The starting design was an antibody Fv against SRP19, a signal recognition particle subunit from a Thermoplasmata archaeon. All structures and binding effects described here were computational predictions, with no experimental measurement behind them.

Target sequence: MPDHLYVYPTYLERGASRQDGRRIPATLALENASHEEIEAAARRLGFTATDEPNKQYPRTAFDSAGRVKIQKPPSMPKTRVLRALAEEIRRGRGRSGKP

Starting design: VH: QVQLQESGPGLVKPSETLSLTCTVSGGSISDYPLSWIRQPPGKGLEWIGYIHSSRFTIYNPSLRSRVTISVDTSKNQFSLKLSSVTAADTAVYYCARADLYYRGSPSRRLIWGQGTMVTVSS VL: DIQMTQSPSSLSASVGDRVTITCQASQDISNYLNWYQQKPGKAPKLLIYDAKKLETGVPSRFSGSGSGTDFTFTISSLQPEDIATYYCQQGYYSDYTFGLGTKVDIK

Numbering runs sequentially along each chain, and residues without a VH or VL label belong to the target.

The Fv sat across the target's R43–T48 stretch, where a helix gives way to a loop. In CDR-H2, VH Y50 and H52 hydrogen-bonded to the target backbone, while VH F56 and I58 covered a hydrophobic patch around F47 and M76. VH D31 formed salt bridges with R91 and R95, CDR-H3 reached from R43 to T48, and CDR-L3 lay against G46–T48, Q71 and P73.

## Variant 1

The edits were VH P33L and P106N. The first proline had grazed R44 and G46, the second R43. The predicted verdict was a greatly improved binder, which became the working design.

VH L33 packed against L45 and G46, while VH N106 still only brushed R43. Leucine's longer hydrophobic reach was a plausible cause, though neither edit was tried alone.

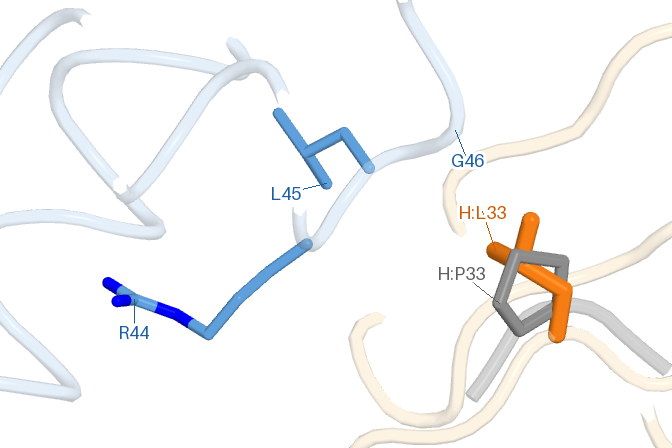
VH P33L beside R44, L45 and G46, with the old side chain gray, the new one orange and target residues blue. Here and below, any dashes link polar atoms that lie close in one sampled model; the text follows the consensus of the predictions, so the two can differ.

## Variant 2

VH L33T and Y50F were combined with VL Y32Q and S94D. VH L33 had rested on L45 and G46, and VL Y32 on T48. VH Y50 and VL S94 had hydrogen-bonded to the backbone of L45 and G46, respectively. These edits produced far weaker predicted binding.

The Fv could not be placed reliably. Smaller packing groups, a missing hydroxyl and an added charge could each have contributed.

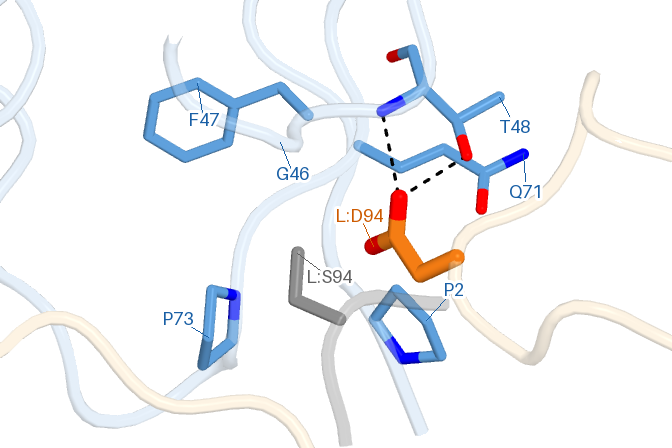
VL S94D near G46, F47, T48 and P73.

## Variant 3

VH G104H changed a CDR-H3 residue with no lasting target contact. Following this edit, the modelled complex was about equally stable, and the glycine stayed.

The histidine found no partner either, probably explaining the tolerance. VH R108 traded its backbone hydrogen bond from G46 to R43.

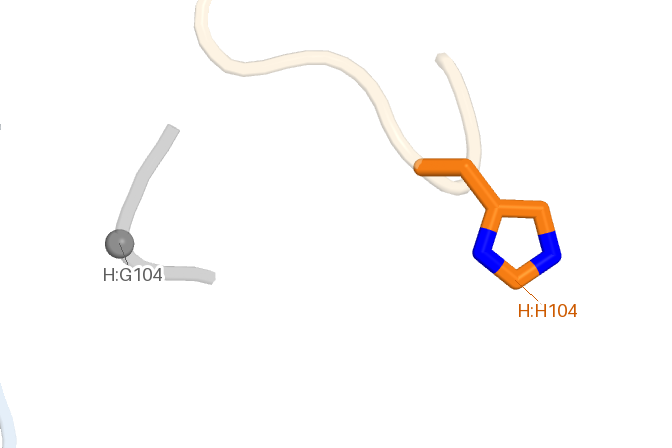
VH G104H, with the old binder overlaid on the new pose and no target residue near enough to draw.

## Variant 4

VH T57S trimmed a threonine that hydrogen-bonded to R80 through both backbone and side chain. The variant was predicted to engage the target less strongly than the working design.

Serine kept a hydroxyl yet lost hold of R80, and the bond from VL S94 to G46 also disappeared. Threonine's branching may have kept this part of CDR-H2 in position.

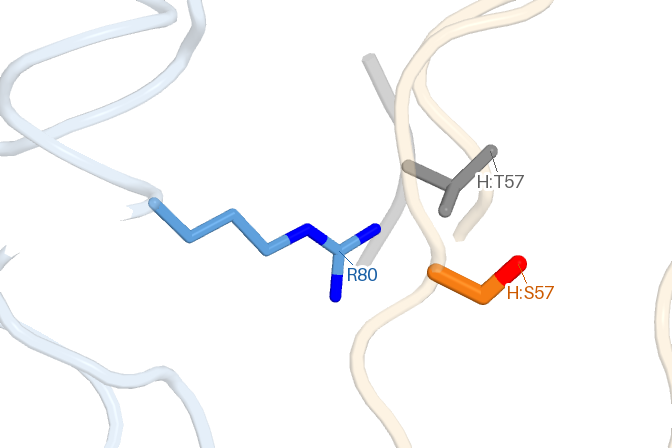
VH T57S beside R80.

## Variant 5

This variant carried VH Y50D, S54G and G104S with VL Y93F. VH Y50 had bonded to and packed on L45, VH S54 had skimmed L45, E88 and R91, VH G104 had been free, and VL Y93 had touched P2. The computed verdict was an impaired binder.

None of the new VH residues held the target, while VL F93 touched P2 and Q71. New hydrogen bonds from VH H52 and S53 to E88 apparently did not offset lost contacts with L45, R80 and P73.

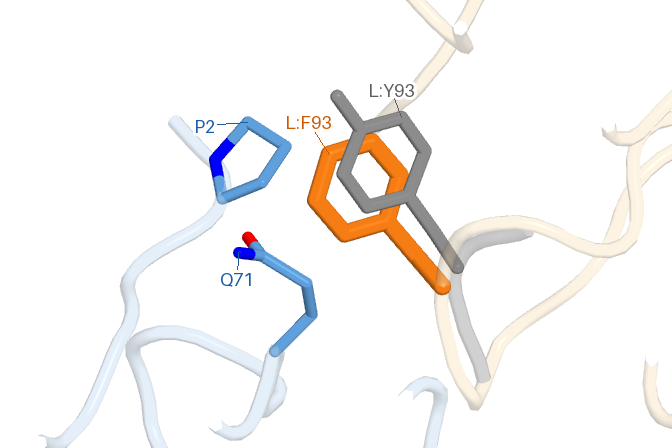
VL Y93F with P2 and Q71.

## Variant 6

VH L33V, Y50F and F56Y came with VL Y92H. All three VH residues had contacted L45, with VH F56 also covering F47, M76 and A84. VL Y92 had held T48 and Q71. Predicted binding was much weaker.

The pose shifted and VH T57 left R80. VH V33 and VL H92 made only glancing contact, VH F50 lay on G46 without a hydrogen bond, and VH Y56 kept just F47 and M76. The loosened grip on L45 was one likely cost.

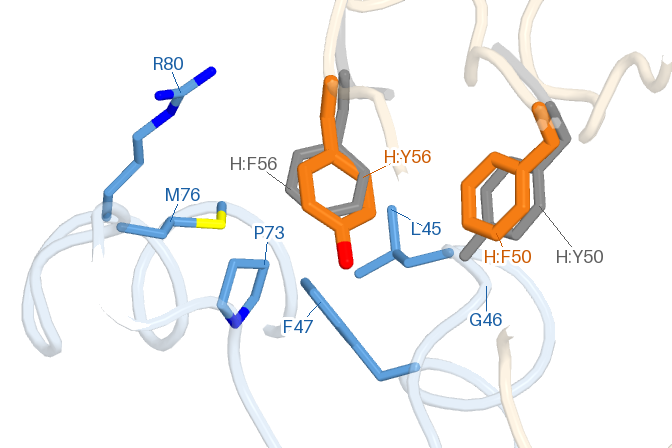
VH F56Y and Y50F near L45, G46, F47 and M76, with the old binder overlaid on the new pose.

## Variant 7

The edits were VH I58W, N106Q and R108L, plus VL Q27W. VH I58 had packed on F47, P73 and M76, and VH N106 had brushed R43. VH R108 had hydrogen-bonded to G46 and T48, and VL Q27 had touched P2. The resulting complex was modelled as far less stable.

In a shifted pose, VH W58 bonded to the G46 backbone but left M76, and VH Q106 reached A40. VH L108 and VL W27 lost contact. Tryptophan may have crowded the patch, and leucine could not replace arginine's hydrogen bonds.

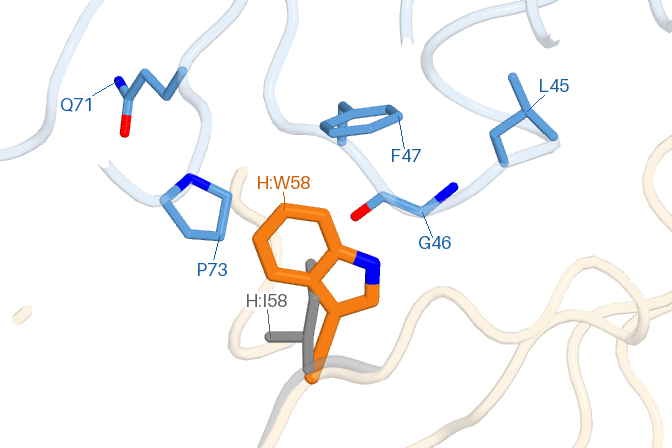
VH I58W near G46, F47 and P73, with the old binder overlaid on the new pose.

## Variant 8

VL S94D alone replaced the serine bonded to the G46 backbone. This variant was expected to engage the target far less strongly than the working design.

No dependable pose emerged, so this edit could have been enough to account for variant 2. A larger, charged group was probably hard to bury beside backbone carbonyls and F47.

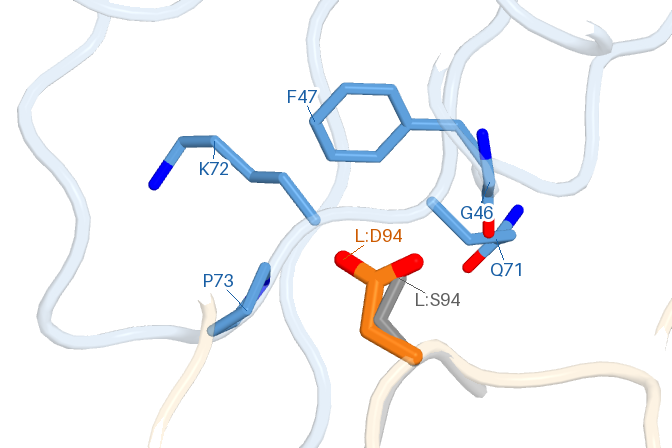
VL S94D near G46, F47 and P73, with the variant overlaid on the earlier design's pose.

## Variant 9

VL S94G removed that same side chain altogether. The prediction was an improved binder, and it became the working design.

Glycine only grazed G46, but VL Q27 and Y93 now reached D3, and VH S54 packed on R91. Contacts with P2, and between VH I58 and P73, were lost. The serine's hydrogen bond thus seemed dispensable, and extra room or flexibility may have let CDR-L3 settle better.

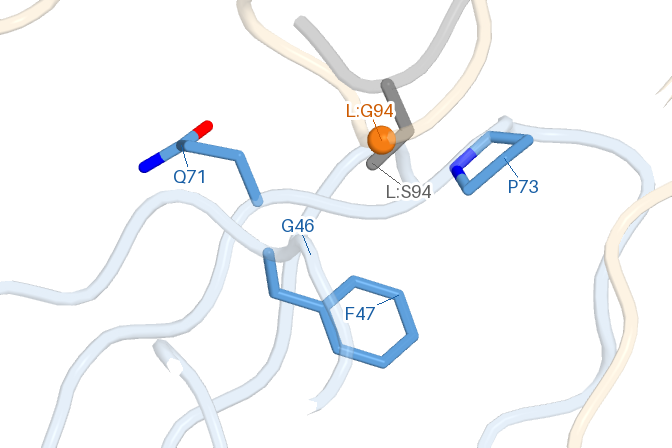
VL S94G near G46, F47, Q71 and P73.

## Variant 10

VH H52Y, I58T and L100A were joined by VL Y32M. VH H52 had bonded to the R44 backbone, VH I58 had packed on F47 and M76, VH L100 on R44, and VL Y32 on T48. Predicted binding was essentially unaltered, and the edits were not kept.

VH Y52 lay against R44 and L45 and hydrogen-bonded to E88. VH T58 retained only M76, VH A100 lost contact, and VL M32 still covered T48. Gains and losses may have cancelled.

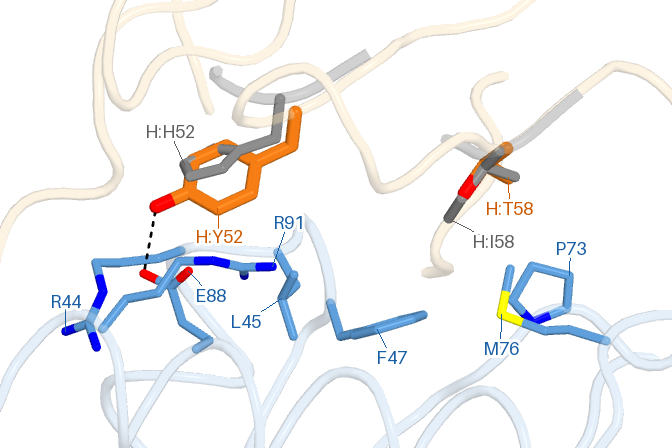
VH H52Y and I58T near R44, L45, F47, M76 and E88.

## Variant 11

VH L33Q and T57E replaced the leucine against G46 and the threonine holding R80. Afterward the computed complex was much less stable.

VH Q33 bonded to the L45 backbone, while VH E57 kept only its backbone bond to R80 and formed no salt bridge. Burying a polar amide and losing threonine's side-chain bond were both possible costs.

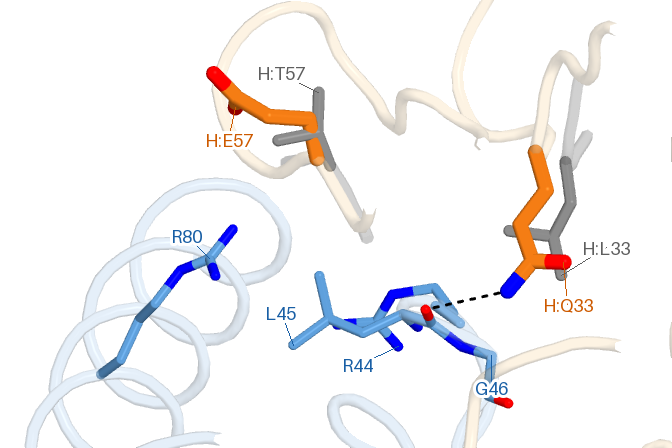
VH L33Q and T57E with L45, G46 and R80.

## Variant 12

VH D31W and R108I altered two charged residues. The aspartate had paired with R91, despite lying near the like-charged E88, and the arginine had bonded to and packed on G46. The variant was predicted to bind far less strongly than the working design.

Its placement was uncertain. Neither hydrophobic replacement could supply the original polar interactions, though their separate effects were unknown.

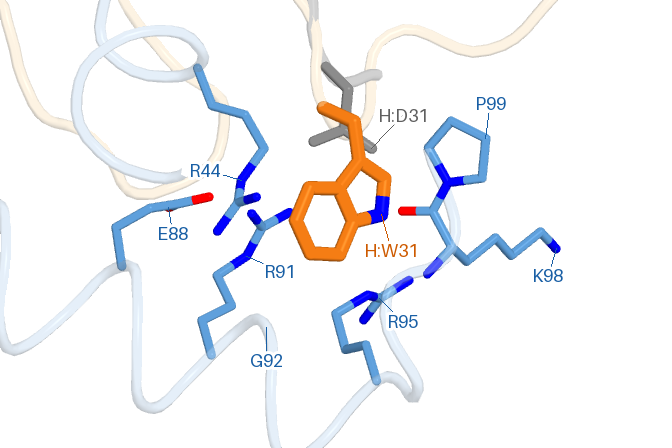
VH D31W near E88, R91 and R95.

## Variant 13

VH S54R and F56L accompanied VL Y92W and Y93F. VH S54 had touched R91, and VH F56 had filled the hydrophobic patch. VL Y92 had held T48 and Q71, and VL Y93 had bonded to D3 and packed on Q71 and K72. The modelled verdict was a severely impaired binder.

There was no trustworthy pose to interpret. Placing arginine beside R91 and shrinking the phenylalanine were plausible liabilities.

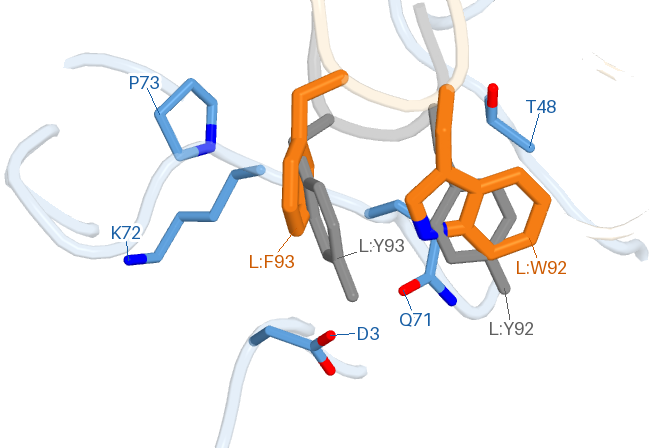
VL Y93F and Y92W near D3, T48, Q71 and K72.

## Variant 14

The edits were VH L33F, Y50G and R108S with VL Y93F. The VH residues had gripped L45 and G46, and VL Y93 had contacted D3, Q71 and K72. Together they gave far weaker computed binding.

All three VH positions lost contact as the pose moved. VL F93 landed on G46 and F47, and VL Y92 lost its bond to T48. Removing two backbone-binding side chains probably unseated the Fv.

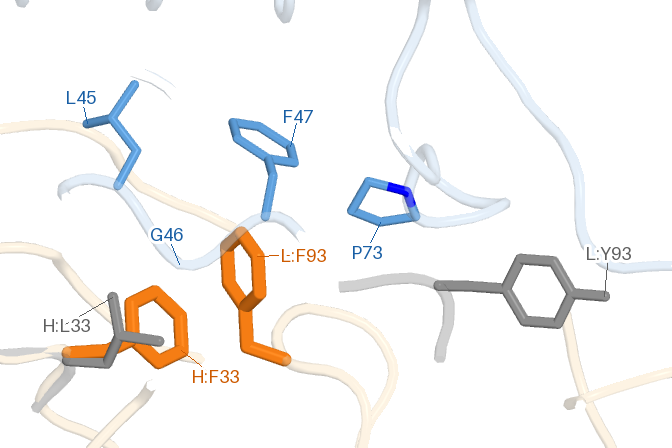
VL Y93F and VH L33F near L45, G46 and F47, with the old binder overlaid on the new pose.

## Variant 15

VL Y92D replaced a tyrosine that packed on T48 and Q71 and bonded to T48 through its backbone. The complex was predicted to be far less stable.

Aspartate still touched and hydrogen-bonded to T48, but no longer reached Q71, and VL Q27 lost D3. A small charged group seemed a poor substitute for the ring's broad packing surface.

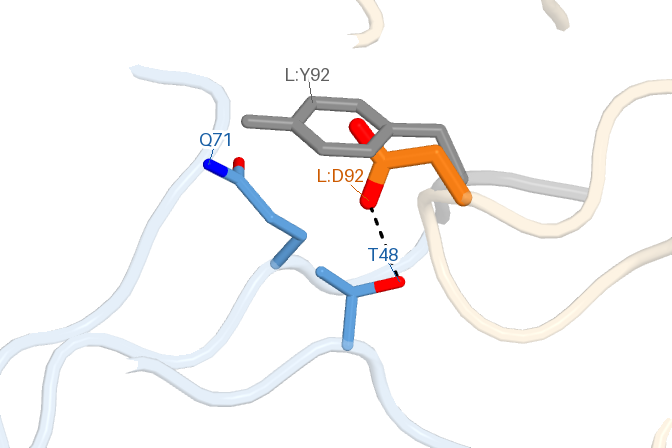
VL Y92D with T48 and Q71.

## Variant 16

VH D99E, G104T and S105G were combined with VL Y96W, all at positions without persistent target contact. The variant was predicted to engage the target more strongly than the working design, and replaced it.

The backbone of VH G105 hydrogen-bonded to R43, and VH R108 gained a bond to the R43 backbone. The other new residues stayed off the target. CDR-H3 may have adopted a better shape, but no edit could be credited individually.

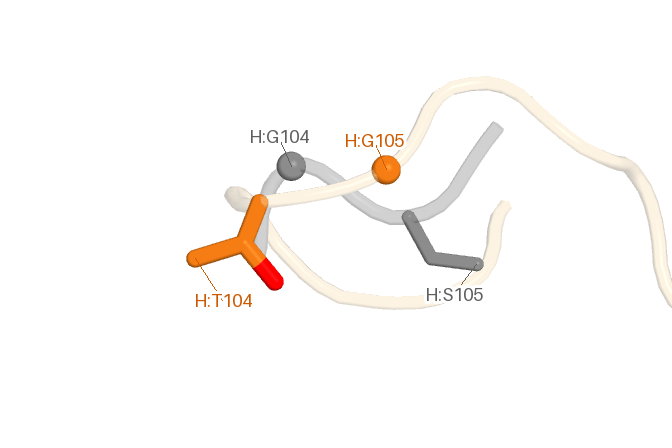
VH S105G and G104T, with no target residue near enough to draw.

## What the predictions favored

Variant 16 was the best design overall, with a confidently modelled interface and far better predicted binding than the start. It carried VH P33L, D99E, G104T, S105G and P106N, and VL S94G and Y96W.

Final design: VH: QVQLQESGPGLVKPSETLSLTCTVSGGSISDYLLSWIRQPPGKGLEWIGYIHSSRFTIYNPSLRSRVTISVDTSKNQFSLKLSSVTAADTAVYYCARAELYYRTGNSRRLIWGQGTMVTVSS VL: DIQMTQSPSSLSASVGDRVTITCQASQDISNYLNWYQQKPGKAPKLLIYDAKKLETGVPSRFSGSGSGTDFTFTISSLQPEDIATYYCQQGYYGDWTFGLGTKVDIK

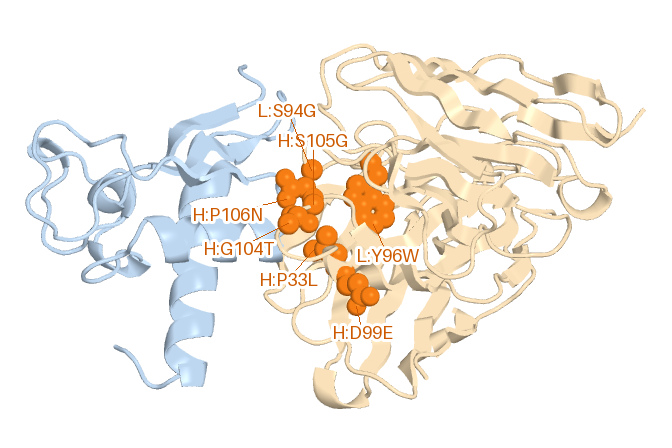
The final complex, with the target pale blue, the binder pale orange and side chains that differ from the start as orange spheres.

The predictions favored a binder that hydrogen-bonded to the target backbone around R43–G46, through VH Y50, H52 and R108, and packed hydrophobically beside it, through VH L33 and F56. Acidic VH D31 complemented R91 and R95. These preferences came largely from combined edits, and VH 52 and 58 tolerated change in one combination.

Single edits gave the firmest guidance: threonine over serine at VH 57 facing R80, tyrosine over aspartate at VL 92 against T48 and Q71, and glycine at VL 94 beside G46. The changes to avoid were aspartate at either CDR-L3 position and combinations that stripped away the hydrogen bonds to the target backbone.